Antibody variants against a Vibrio tetratricopeptide repeat domain

The target is the tetratrico peptide repeat group 5 domain-containing protein from Vibrio, whose repeats, like those of its family, are built from paired helices. The chemical problem here was a mixed surface. A small hydrophobic and aromatic patch lay beside acidic and basic side chains, a polar helical stretch ran past it, and a charged tail closed the far edge. A binder had to bury some greasy surface without leaving charges unanswered. Every structure and every outcome below was computed, and the binding effects, however plausible, remain untested predictions.

Target: MFGLAASTYRSLGMYSEALIYFEQTLNEYPSSIEVQPFYAMCLYNLGRHKEATSLLLKLLVSTTNSDAINEYQRAISLYAQDLDKTW

Starting antibody, heavy-chain variable domain then light-chain variable domain: VH: EVQLVESGGGVVQPGGSLRLSCVASGFTFSKYDFNWVRQAPGKGLEWVAFVQYGSGKKYYAESVRGRFTISRDDSKNTVFLQMDSLRPEDTAIYYCAKAQIYFIGGKQIIVFAHWGQGTLVTVSS VL: QSALTQPASVSGSPGQSITISCTGTTSDVGRLNYVSWYQQHPGKAPKAIIFDVTKRLSGISNRFSGSKFGNTASLTISGLQAEDEADYYCAAEAALFTWLFGGGTKVTVL

Predicted complex (target, then binder):
């Protein structure tokens, strides 16, 4: 169900429908992390940029093997939870 | 169907070490994340550590950072907690919990849906 | 502290409704959008009952409901029954992949 239905809806500009199918796919197959970037792009298409960015940062933290990025894991993890936070 | 069985608890002196194990069954272990959550006698729940599938990324509460190490062995369906430099305040029942992940409304939400019955660690002289 | 504050105890009579609060700081408002609730009977492991503020896990009675207003999340138990006597904990993700639990609320059924 995943790639065919969700991608078809998104390519037709039916972003709200696409989002539903992406969520269904991710909830059925949570380990299919390759779907998460497309979910985030669908959020972007809906104008939900903060949610899209937060999701992608969460994915980055969980998947990266970069030593340089890993040195900032705690900072990224803190700010990704509230991108608008100020001191 | 989902089962988590903790073991390795016991009595140890301050400064000592213990290794806890959590053996899982009833699901494809390698595709899920796991936690340790502890509860001191008569007290509330305290999250301790989290390990992700795949990458094996590890996360710790500040109270245990540098002293505890979470790990997983996917070939044995087992999660471990190595506890070093133990203190009396580490005395607790330690629960292993399997994470359930939901994607709802543009968010990834993690809840500790399945728990073992816990193993008791007592740190005293 | 970044802790989630819960009342130490709440009591009610059978058939009544009770509400348990879980209060964060103002900076915790976004975190409370992800709040989950756990029930723990004496001597037992915790059991997840609510996630994402309002959503019940499978098999959880519709007598349990969750809500949020500002920096306070609430768990409401309607039609209170003897078996609801337990400790209840709210929890929220703090930094990514780290969690905070509230201090817990003991519910007593009178």
């Amino acid at each position: 169900m995943f790639g065919l239905a969700a991608s078809t809806y998104r390519s037709l500009g039916m972003y709200s429908e696409a989002l539903i199918y992406f969520e269904q796919t991710l909830n059925e197959y949570p380990s299919s992390i390759e779907v998460q970037p497309f979910y985030a792009m669908c959020l972007y298409n809906l104008g939900r940029h903060k949610e899209a960015t937060s999701l992608l940062l969460k994915l980055l933290v969980s998947t990266t093997n970069s030593d340089a990025i890993n040195e900032y894991q705690r900072a990224i993890s803190l700010y990704a939870q509230d991108l608008d936070k100020t001191w | 169907e989902v089962q988590l069985v903790e073991s390795g608890g016991g009595v140890v002196q301050p400064g000592g070490s213990l290794r806890l194990s959590c053996v899982a069954s009833g699901f494809t272990f390698s595709k899920y994340d796991f936690n340790w959550v502890r509860q001191a006698p008569g007290k509330g729940l305290e999250w301790v550590a989290f390990v992700q599938y795949g990458s094996g990324k590890k996360y710790y509460a500040e109270s245990v950072r540098g002293r505890f190490t979470i790990s997983r062995d996917d070939s044995k369906n087992t999660v471990f907690l190595q506890m070093d430099s133990l203190r009396p305040e580490d005395t607790a029942i330690y629960y292993c919990a399997k994470a359930q992940i939901y994607f709802i409304g543009g968010k990834q939400i993690i809840v500790f849906a399945h728990w073992g019955q816990g193993t008791l660690v007592t740190v005293s002289s | 502290q970044s802790a989630l504050t819960q009342p130490a105890s709440v009591s009610g009579s059978p058939g009544q409704s009770i509400t348990i609060s879980c209060t964060g700081t103002t900076s915790d408002v976004g975190r409370l959008n992800y709040v989950s609730w756990y029930q723990q009977h004496p001597g037992k492991a915790p059991k997840a009952i609510i996630f994402d503020v309002t959503k019940r896990l499978s098999g959880i009675s519709n007598r349990f409901s969750g809500s949020k207003f500002g920096n306070t999340a609430s768990l409401t138990i309607s039609g209170l029954q003897a078996e609801d006597e337990a400790d209840y904990y709210c929890a929220a993700e703090a930094a990514l992949f780290t969690w905070l639990f509230g201090g817990g609320t003991k519910v007593t059924v009178l």

Residues are numbered sequentially along each chain, not by an antibody scheme. In the starting model, heavy-chain CDR-H3 covered the patch around target Leu26, Gln36 and Tyr39, CDR-H2 ran along target Val61 to Thr64, and light-chain CDR-L3 lay against target Lys58, Ser77 and Gln81. This antibody was the first parent.

Variant 1. The substitutions were heavy-chain Phe103Leu and Gly105Arg, in CDR-H3, and light-chain Phe97Val, in CDR-L3. The variant was predicted to bind far more weakly than the parent. Phe103 had packed against target Leu26, Gln36 and Tyr39, the backbone of Gly105 had hydrogen-bonded to Glu23 and Arg48, and light-chain Phe97 had packed on Val61. The variant could not be placed reliably, so its contacts are unknown. A large arginine replacing glycine may have been hard to fit, but the three changes were not separated.

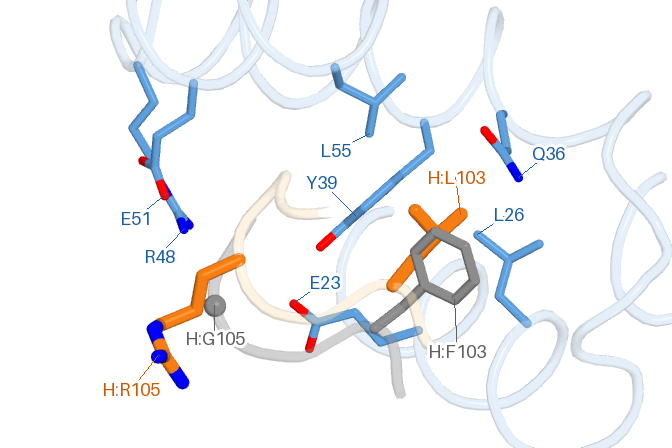
Heavy-chain Phe103Leu and Gly105Arg near target Leu26, Tyr39, Glu23 and Arg48, with old side chains gray, new ones orange and target residues blue. Dashes in these pictures mark polar contacts in a single prediction; a bond that most other predictions lack is treated as absent in the text.

Variant 2. Heavy-chain Tyr53Lys (CDR-H2) and Gly106Arg (CDR-H3) were combined with light-chain Ala95Pro (CDR-L3). This combination was expected to reduce affinity severely. In the parent, Tyr53 packed on target Ser31 and hydrogen-bonded to its backbone, Gly106 used its own backbone to bond Glu23 and Tyr39, and light-chain Ala95 packed on Ser77. No trustworthy placement emerged to show what replaced these contacts. The bulk of Arg106 is one plausible cause among three.

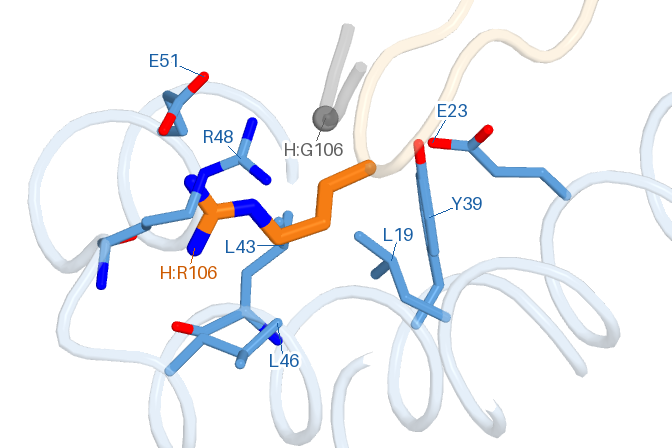
Heavy-chain Gly106Arg, laid onto the earlier design's pose, near target Glu23, Tyr39 and Arg48.

Variant 3. Heavy-chain Tyr102Phe, in CDR-H3, was tested alone. It scored level with the parent, which was kept. Both side chains made only slight contact with target Asn27, so the lost hydroxyl probably mattered little. Elsewhere, light-chain Asp28 and Arg31 formed salt bridges with target Lys85 and Asp82, yet no overall gain was predicted.

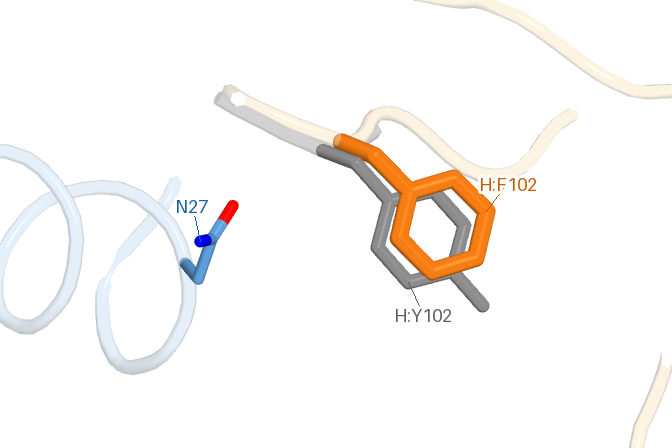
Heavy-chain Tyr102Phe beside target Asn27.

Variant 4. Heavy-chain Tyr53His, in CDR-H2, was also a single substitution. Predicted binding was essentially unchanged, and the parent stayed. Tyr53 had packed on target Ser31 and hydrogen-bonded to its backbone, whereas His53 only grazed that residue. The backbone of light-chain Ser27 gained a hydrogen bond to Lys85. Apparently the tyrosine's contacts with Ser31 were not worth much, or the distant gain offset their loss.

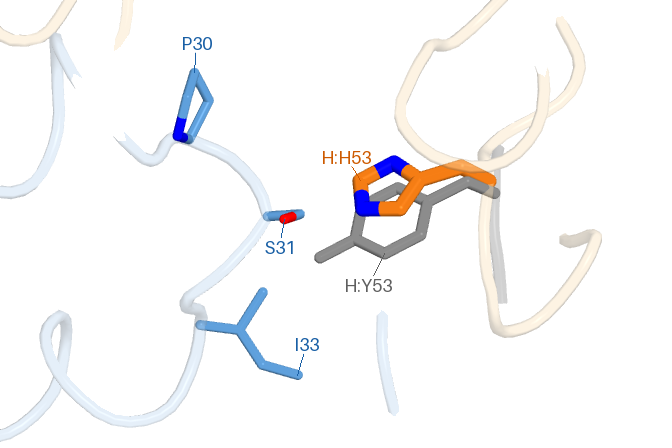
Heavy-chain Tyr53His near target Pro30, Ser31 and Ile33.

Variant 5. Heavy-chain Ile104Met changed one hydrophobic side chain for another in CDR-H3. It was expected neither to help nor to hurt noticeably, so the parent stood. Either residue made only marginal contact with target Glu23 and Tyr39, and their similar character probably explains the small effect. Farther off, light-chain Asp28 and Arg31 paired with Lys85 and Asp82, while heavy-chain Phe103 lost its packing on Tyr39 and light-chain Glu93 lost its packing on Gln81.

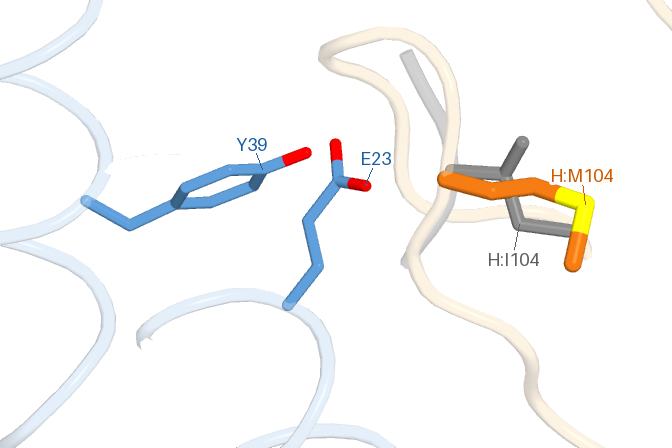
Heavy-chain Ile104Met near target Glu23 and Tyr39.

Variant 6. Three heavy-chain substitutions came together: Lys31Thr in CDR-H1, and Gly106Met and Ile110Glu in CDR-H3. Binding was predicted to diminish greatly. Lys31 had packed on target Ser31, and the backbone of Gly106 had bonded Glu23 and Tyr39, while Ile110 had no lasting contact with the target. Again the model gave no dependable view of the new interface. Methionine's size at position 106 may have been costly, but the other two changes remain possible causes.

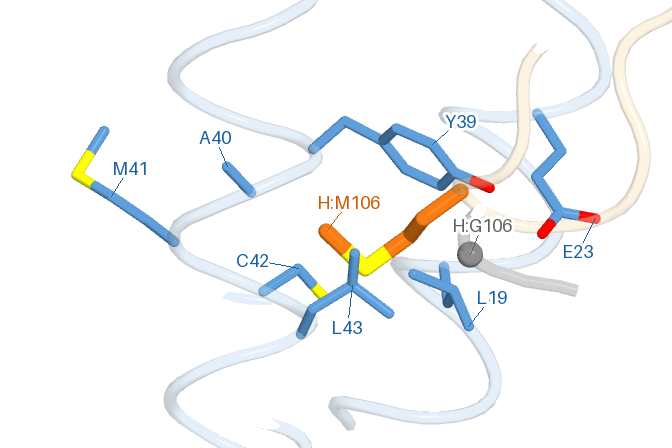
Heavy-chain Gly106Met, laid onto the earlier design's pose, near target Glu23, Tyr39 and Leu43.

Variant 7. Heavy-chain Ser55Gly (CDR-H2) and Phe103Tyr (CDR-H3) joined light-chain Phe97Glu (CDR-L3). The variant scored about the same as the parent, which was retained. Tyr103 still packed on target Leu26 and Tyr39 and kept its backbone bond to Asn27, while adding a hydrogen bond to Gln36. Gly55 lost the bond to the Ser62 backbone, and Glu97 lost the packing on Val61. Heavy-chain Gln52 picked up a bond to the Ser62 backbone, but heavy-chain Glu62 lost its salt bridge with Arg74. Gains and losses may have roughly cancelled.

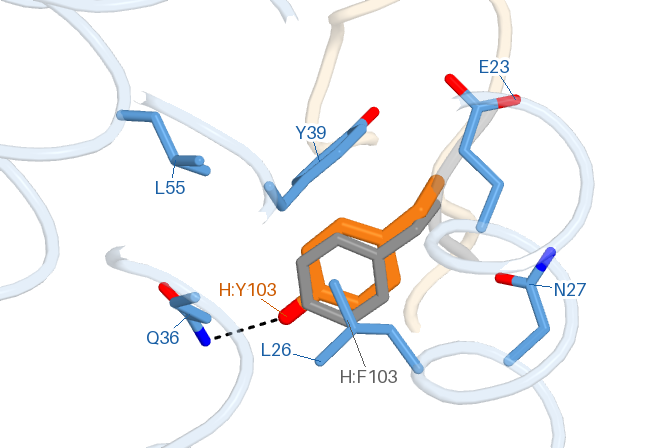
Heavy-chain Phe103Tyr near target Leu26, Gln36 and Tyr39.

Variant 8. Heavy-chain Lys31Asp (CDR-H1) and Ile104Thr (CDR-H3) were made with light-chain Ala94Pro (CDR-L3). Together they were predicted to bind more tightly, and all three were carried into a new parent. Asp31 lost the packing on target Ser31, and Thr104 touched Glu23 and Tyr39 as lightly as isoleucine had. Pro94 lost a backbone bond to Gln81, but the backbone of neighboring light-chain Glu93 made one instead, and light-chain Tyr34 packed on the same residue. These contacts do not show which substitution helped.

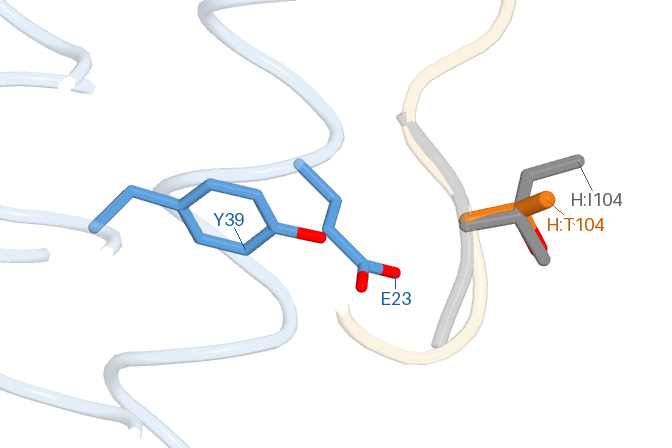
Heavy-chain Ile104Thr near target Glu23 and Tyr39.

Variant 9. Heavy-chain Lys58Ala (CDR-H2), Phe103Ile and Thr104His (both CDR-H3) were introduced into the new parent. The set was expected to hurt binding, and none was kept. Ile103 held its backbone bond to target Asn27 and still packed on Leu26 and Tyr39, but no longer on Gln36. Lys58 had only brushed Gln73, and Ala58 lost even that; His104 behaved much as Thr104 had. Losing the aromatic ring at 103 may have contributed, though the trio leaves this unproven.

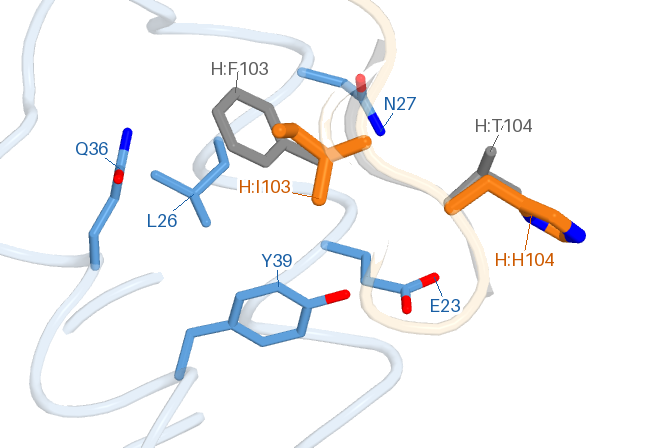
Heavy-chain Phe103Ile and Thr104His near target Leu26, Gln36, Tyr39 and Glu23.

Variant 10. Light-chain Gly30Ser, in CDR-L1, was made alone. It was predicted to boost binding, and Ser30 entered the parent. Neither glycine nor serine contacted the target. Nearby light-chain Asp28 formed a salt bridge with target Lys85, but heavy-chain Ser55 lost its bond to the Ser62 backbone and two packing contacts disappeared. Since the same salt bridge had appeared in Variant 3 without a gain, the contacts leave this improvement unexplained.

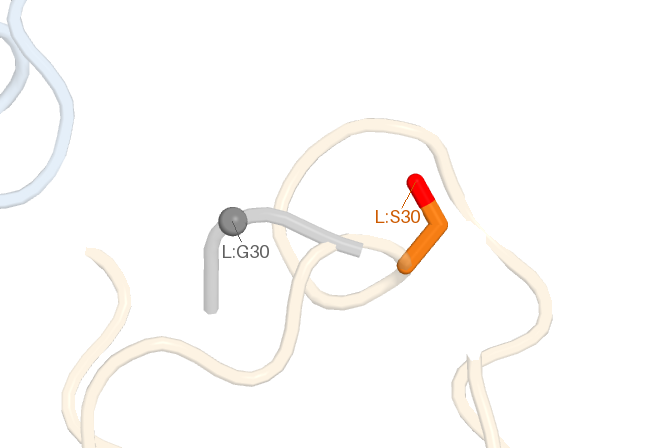
Light-chain Gly30Ser, with the old binder laid onto the new pose and no target residue close enough to be drawn.

Variant 11. Heavy-chain Ser55Thr (CDR-H2) and Ala113Asp (CDR-H3) accompanied light-chain Val35Leu (CDR-L1). No meaningful change in affinity was expected, and the parent remained. Thr55 kept the faint contact with target Ser62 that Ser55 had made. The other two positions had no steady target contact before or after, which probably accounts for their small combined effect.

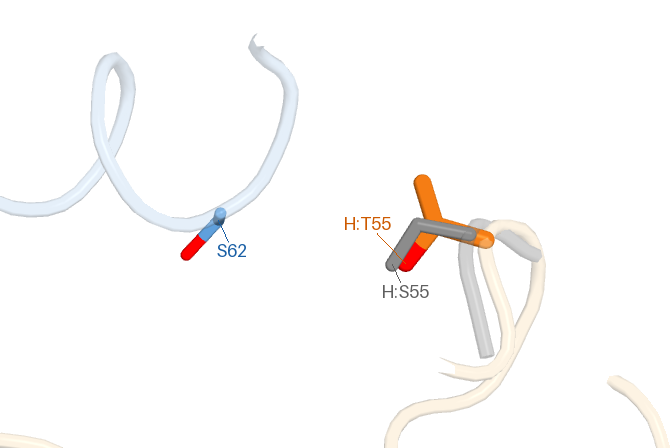
Heavy-chain Ser55Thr near target Ser62.

Variant 12. Heavy-chain Ser55Thr was then tested by itself. It too scored on a par with the parent, so serine stayed. Thr55 grazed target Ser62 and Thr63, and heavy-chain Asp31 gained packing on Ser31. The two side chains are both small and polar, a likely reason for the neutral result.

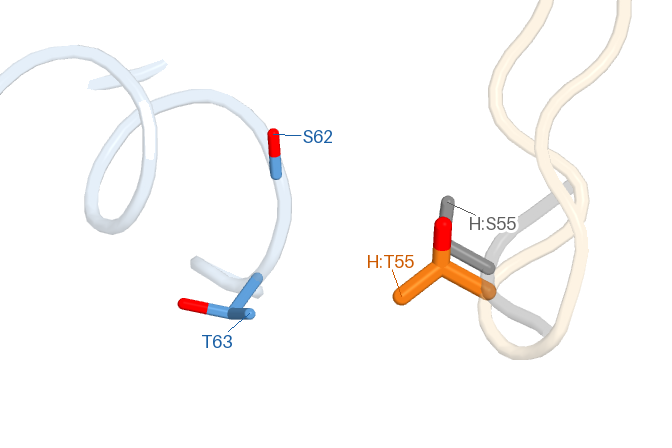
Heavy-chain Ser55Thr near target Ser62 and Thr63.

Variant 13. Heavy-chain Phe103Tyr and Gly106Pro, in CDR-H3, were paired with light-chain Asp28Ser, in CDR-L1. Predicted binding fell far below the parent's. The parent had Phe103 on the target's Leu26, Gln36 and Tyr39, Gly106 bonded through its backbone to Glu23 and Tyr39, and Asp28 in a salt bridge with Lys85. The variant's own contacts could not be modelled with confidence. Because Tyr103 had been part of a neutral set in Variant 7, suspicion falls more on the other two changes, without separating them.

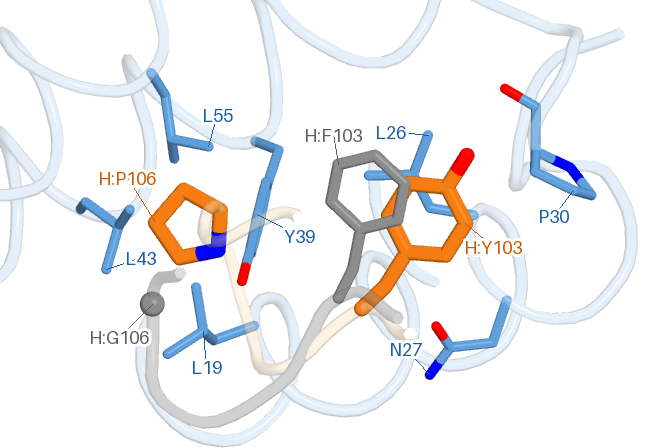
Heavy-chain Phe103Tyr and Gly106Pro, laid onto the earlier design's pose, near target Leu26, Asn27 and Tyr39.

Variant 14. Heavy-chain Gln52Leu, Tyr53His and Tyr59Arg all fell in CDR-H2. The trio was expected to enhance affinity, and all three substitutions were adopted. Leu52 packed on target Ser62, where Gln52 had made only passing contact. Arg59 exchanged packing on Gln73 for a hydrogen bond to it, while His53 touched Ser31 more lightly than tyrosine. Heavy-chain Ser55 regained its bond to the Ser62 backbone. Since Tyr53His alone had been neutral in an earlier parent, the gain may owe more to the other two, but they were not isolated.

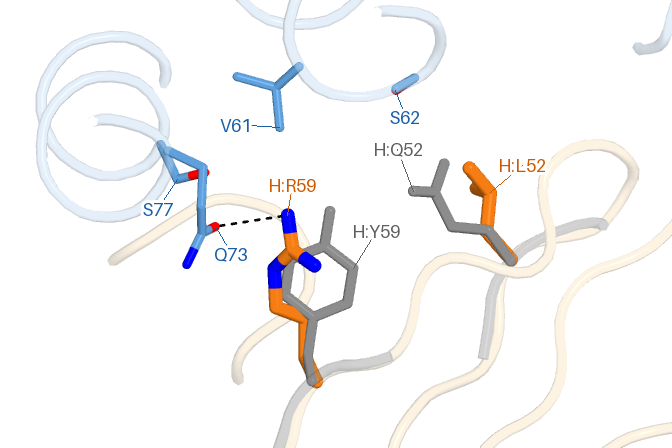
Heavy-chain Gln52Leu and Tyr59Arg near target Val61, Ser62 and Gln73.

Variant 15. Heavy-chain His53Phe and Ser55Tyr (CDR-H2) were combined with Gly105Ala (CDR-H3). This variant scored below the parent and was dropped. Phe53 packed on target Ser31 and Ile33, and Tyr55 on Ile33 and Thr63, but the Ser55 bond to the Ser62 backbone was gone. Ala105 preserved the backbone bonds to Glu23 and Arg48. More aromatic packing evidently did not bring a better prediction, and the contacts do not say which change was to blame.

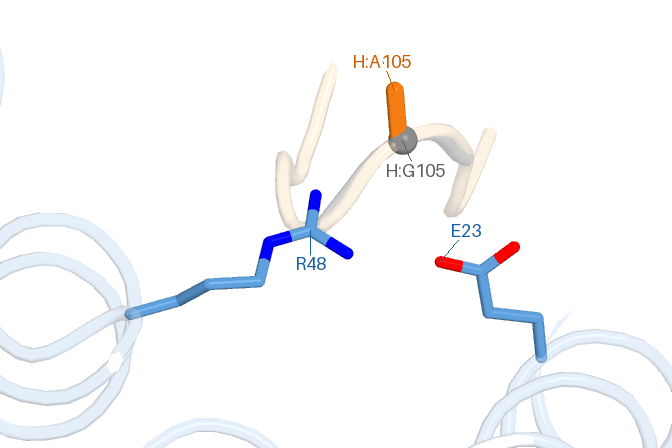
Heavy-chain Gly105Ala near target Glu23 and Arg48.

Variant 16. Heavy-chain Thr104Lys (CDR-H3) was joined by light-chain Pro94Thr and Phe97Trp (CDR-L3). The combination was predicted to bind more weakly, leaving the parent in place. Lys104 still only skimmed target Glu23 and Tyr39, and Thr94 made similarly slight contact with Leu78 and Gln81. Trp97 packed on Val61 as well as Ser62. Meanwhile, heavy-chain Ser55 lost its bond to the Ser62 backbone and Lys57 its packing on Val61 and Ser62. The larger tryptophan may have disturbed this neighborhood, but that is only an inference.

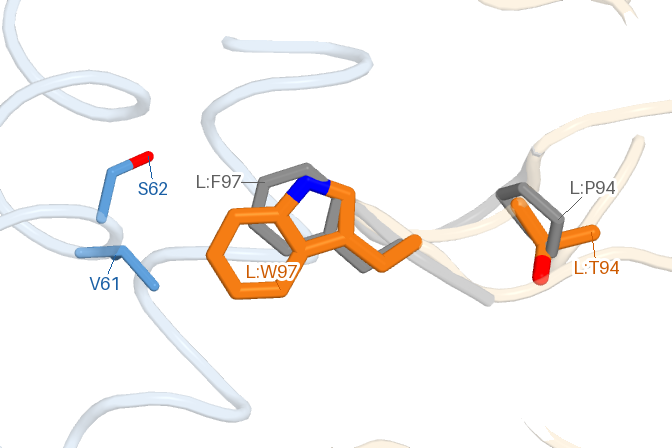
Light-chain Phe97Trp and Pro94Thr near target Val61 and Ser62.

Variant 17. Heavy-chain Arg59Tyr (CDR-H2) was tested with light-chain Arg31Ile (CDR-L1) and Thr98Val (CDR-L3). Together they were expected to reduce affinity, and the parent was kept. Tyr59 retained the hydrogen bond to target Gln73 and added packing. Ile31, however, lost every steady contact that Arg31 had made, including a salt bridge with Asp82 and a bond to the Asp84 backbone. Thr98 had no steady target contact to lose. Removing a positive charge that faced acidic residues is the likeliest cost, though the set does not prove it.

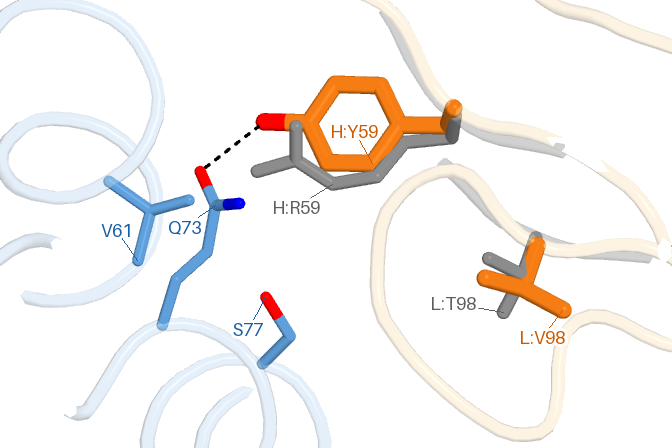
Heavy-chain Arg59Tyr and light-chain Thr98Val near target Gln73, Val61 and Ser77.

The parent left standing was the best design overall, and it was predicted to bind far more tightly than the starting antibody. It carried heavy-chain Asp31, Leu52, His53, Arg59 and Thr104, and light-chain Ser30 and Pro94.

Final antibody, heavy-chain variable domain then light-chain variable domain: VH: EVQLVESGGGVVQPGGSLRLSCVASGFTFSDYDFNWVRQAPGKGLEWVAFVLHGSGKKRYAESVRGRFTISRDDSKNTVFLQMDSLRPEDTAIYYCAKAQIYFTGGKQIIVFAHWGQGTLVTVSS VL: QSALTQPASVSGSPGQSITISCTGTTSDVSRLNYVSWYQQHPGKAPKAIIFDVTKRLSGISNRFSGSKFGNTASLTISGLQAEDEADYYCAAEPALFTWLFGGGTKVTVL

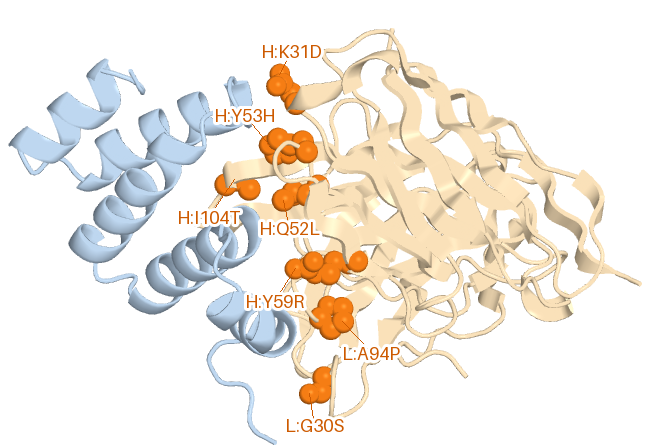
The whole final complex, with the target pale blue, the binder pale orange and the side chains that differ from the start shown as orange spheres.

For this target, the predictions favor an aromatic side chain at heavy-chain 103, over target Leu26, Gln36 and Tyr39. Phenylalanine was never bettered there, tyrosine appeared in one neutral set and one very poor one, and leucine and isoleucine appeared only in losing sets. Heavy-chain 105 and 106 are best left as glycine, whose backbones bond Glu23 with Arg48 and Tyr39 respectively. Every set that replaced either one lost, although no replacement was tested alone.

Along target Val61 to Gln73, the favored CDR-H2 had leucine at 52, a small polar residue at 55 and arginine at 59. Serine and threonine were interchangeable at 55, whereas tyrosine there came with a loss. Position 53 tolerated tyrosine or histidine, so strong contact with Ser31 seems unnecessary.

At the charged tail, light-chain Asp28 and Arg31 complement target Lys85 and Asp82, and both are worth keeping, though each was removed only in a mixed set. Serine at light-chain 30 has the clearest support, having improved the prediction alone, without touching the target. Light-chain Phe97 is a sensible default, since valine and tryptophan came with losses and glutamate was merely neutral in company. The main things to avoid are bulk at the CDR-H3 glycines, loss of the aromatic ring at 103, and the assumption that more packing means better binding.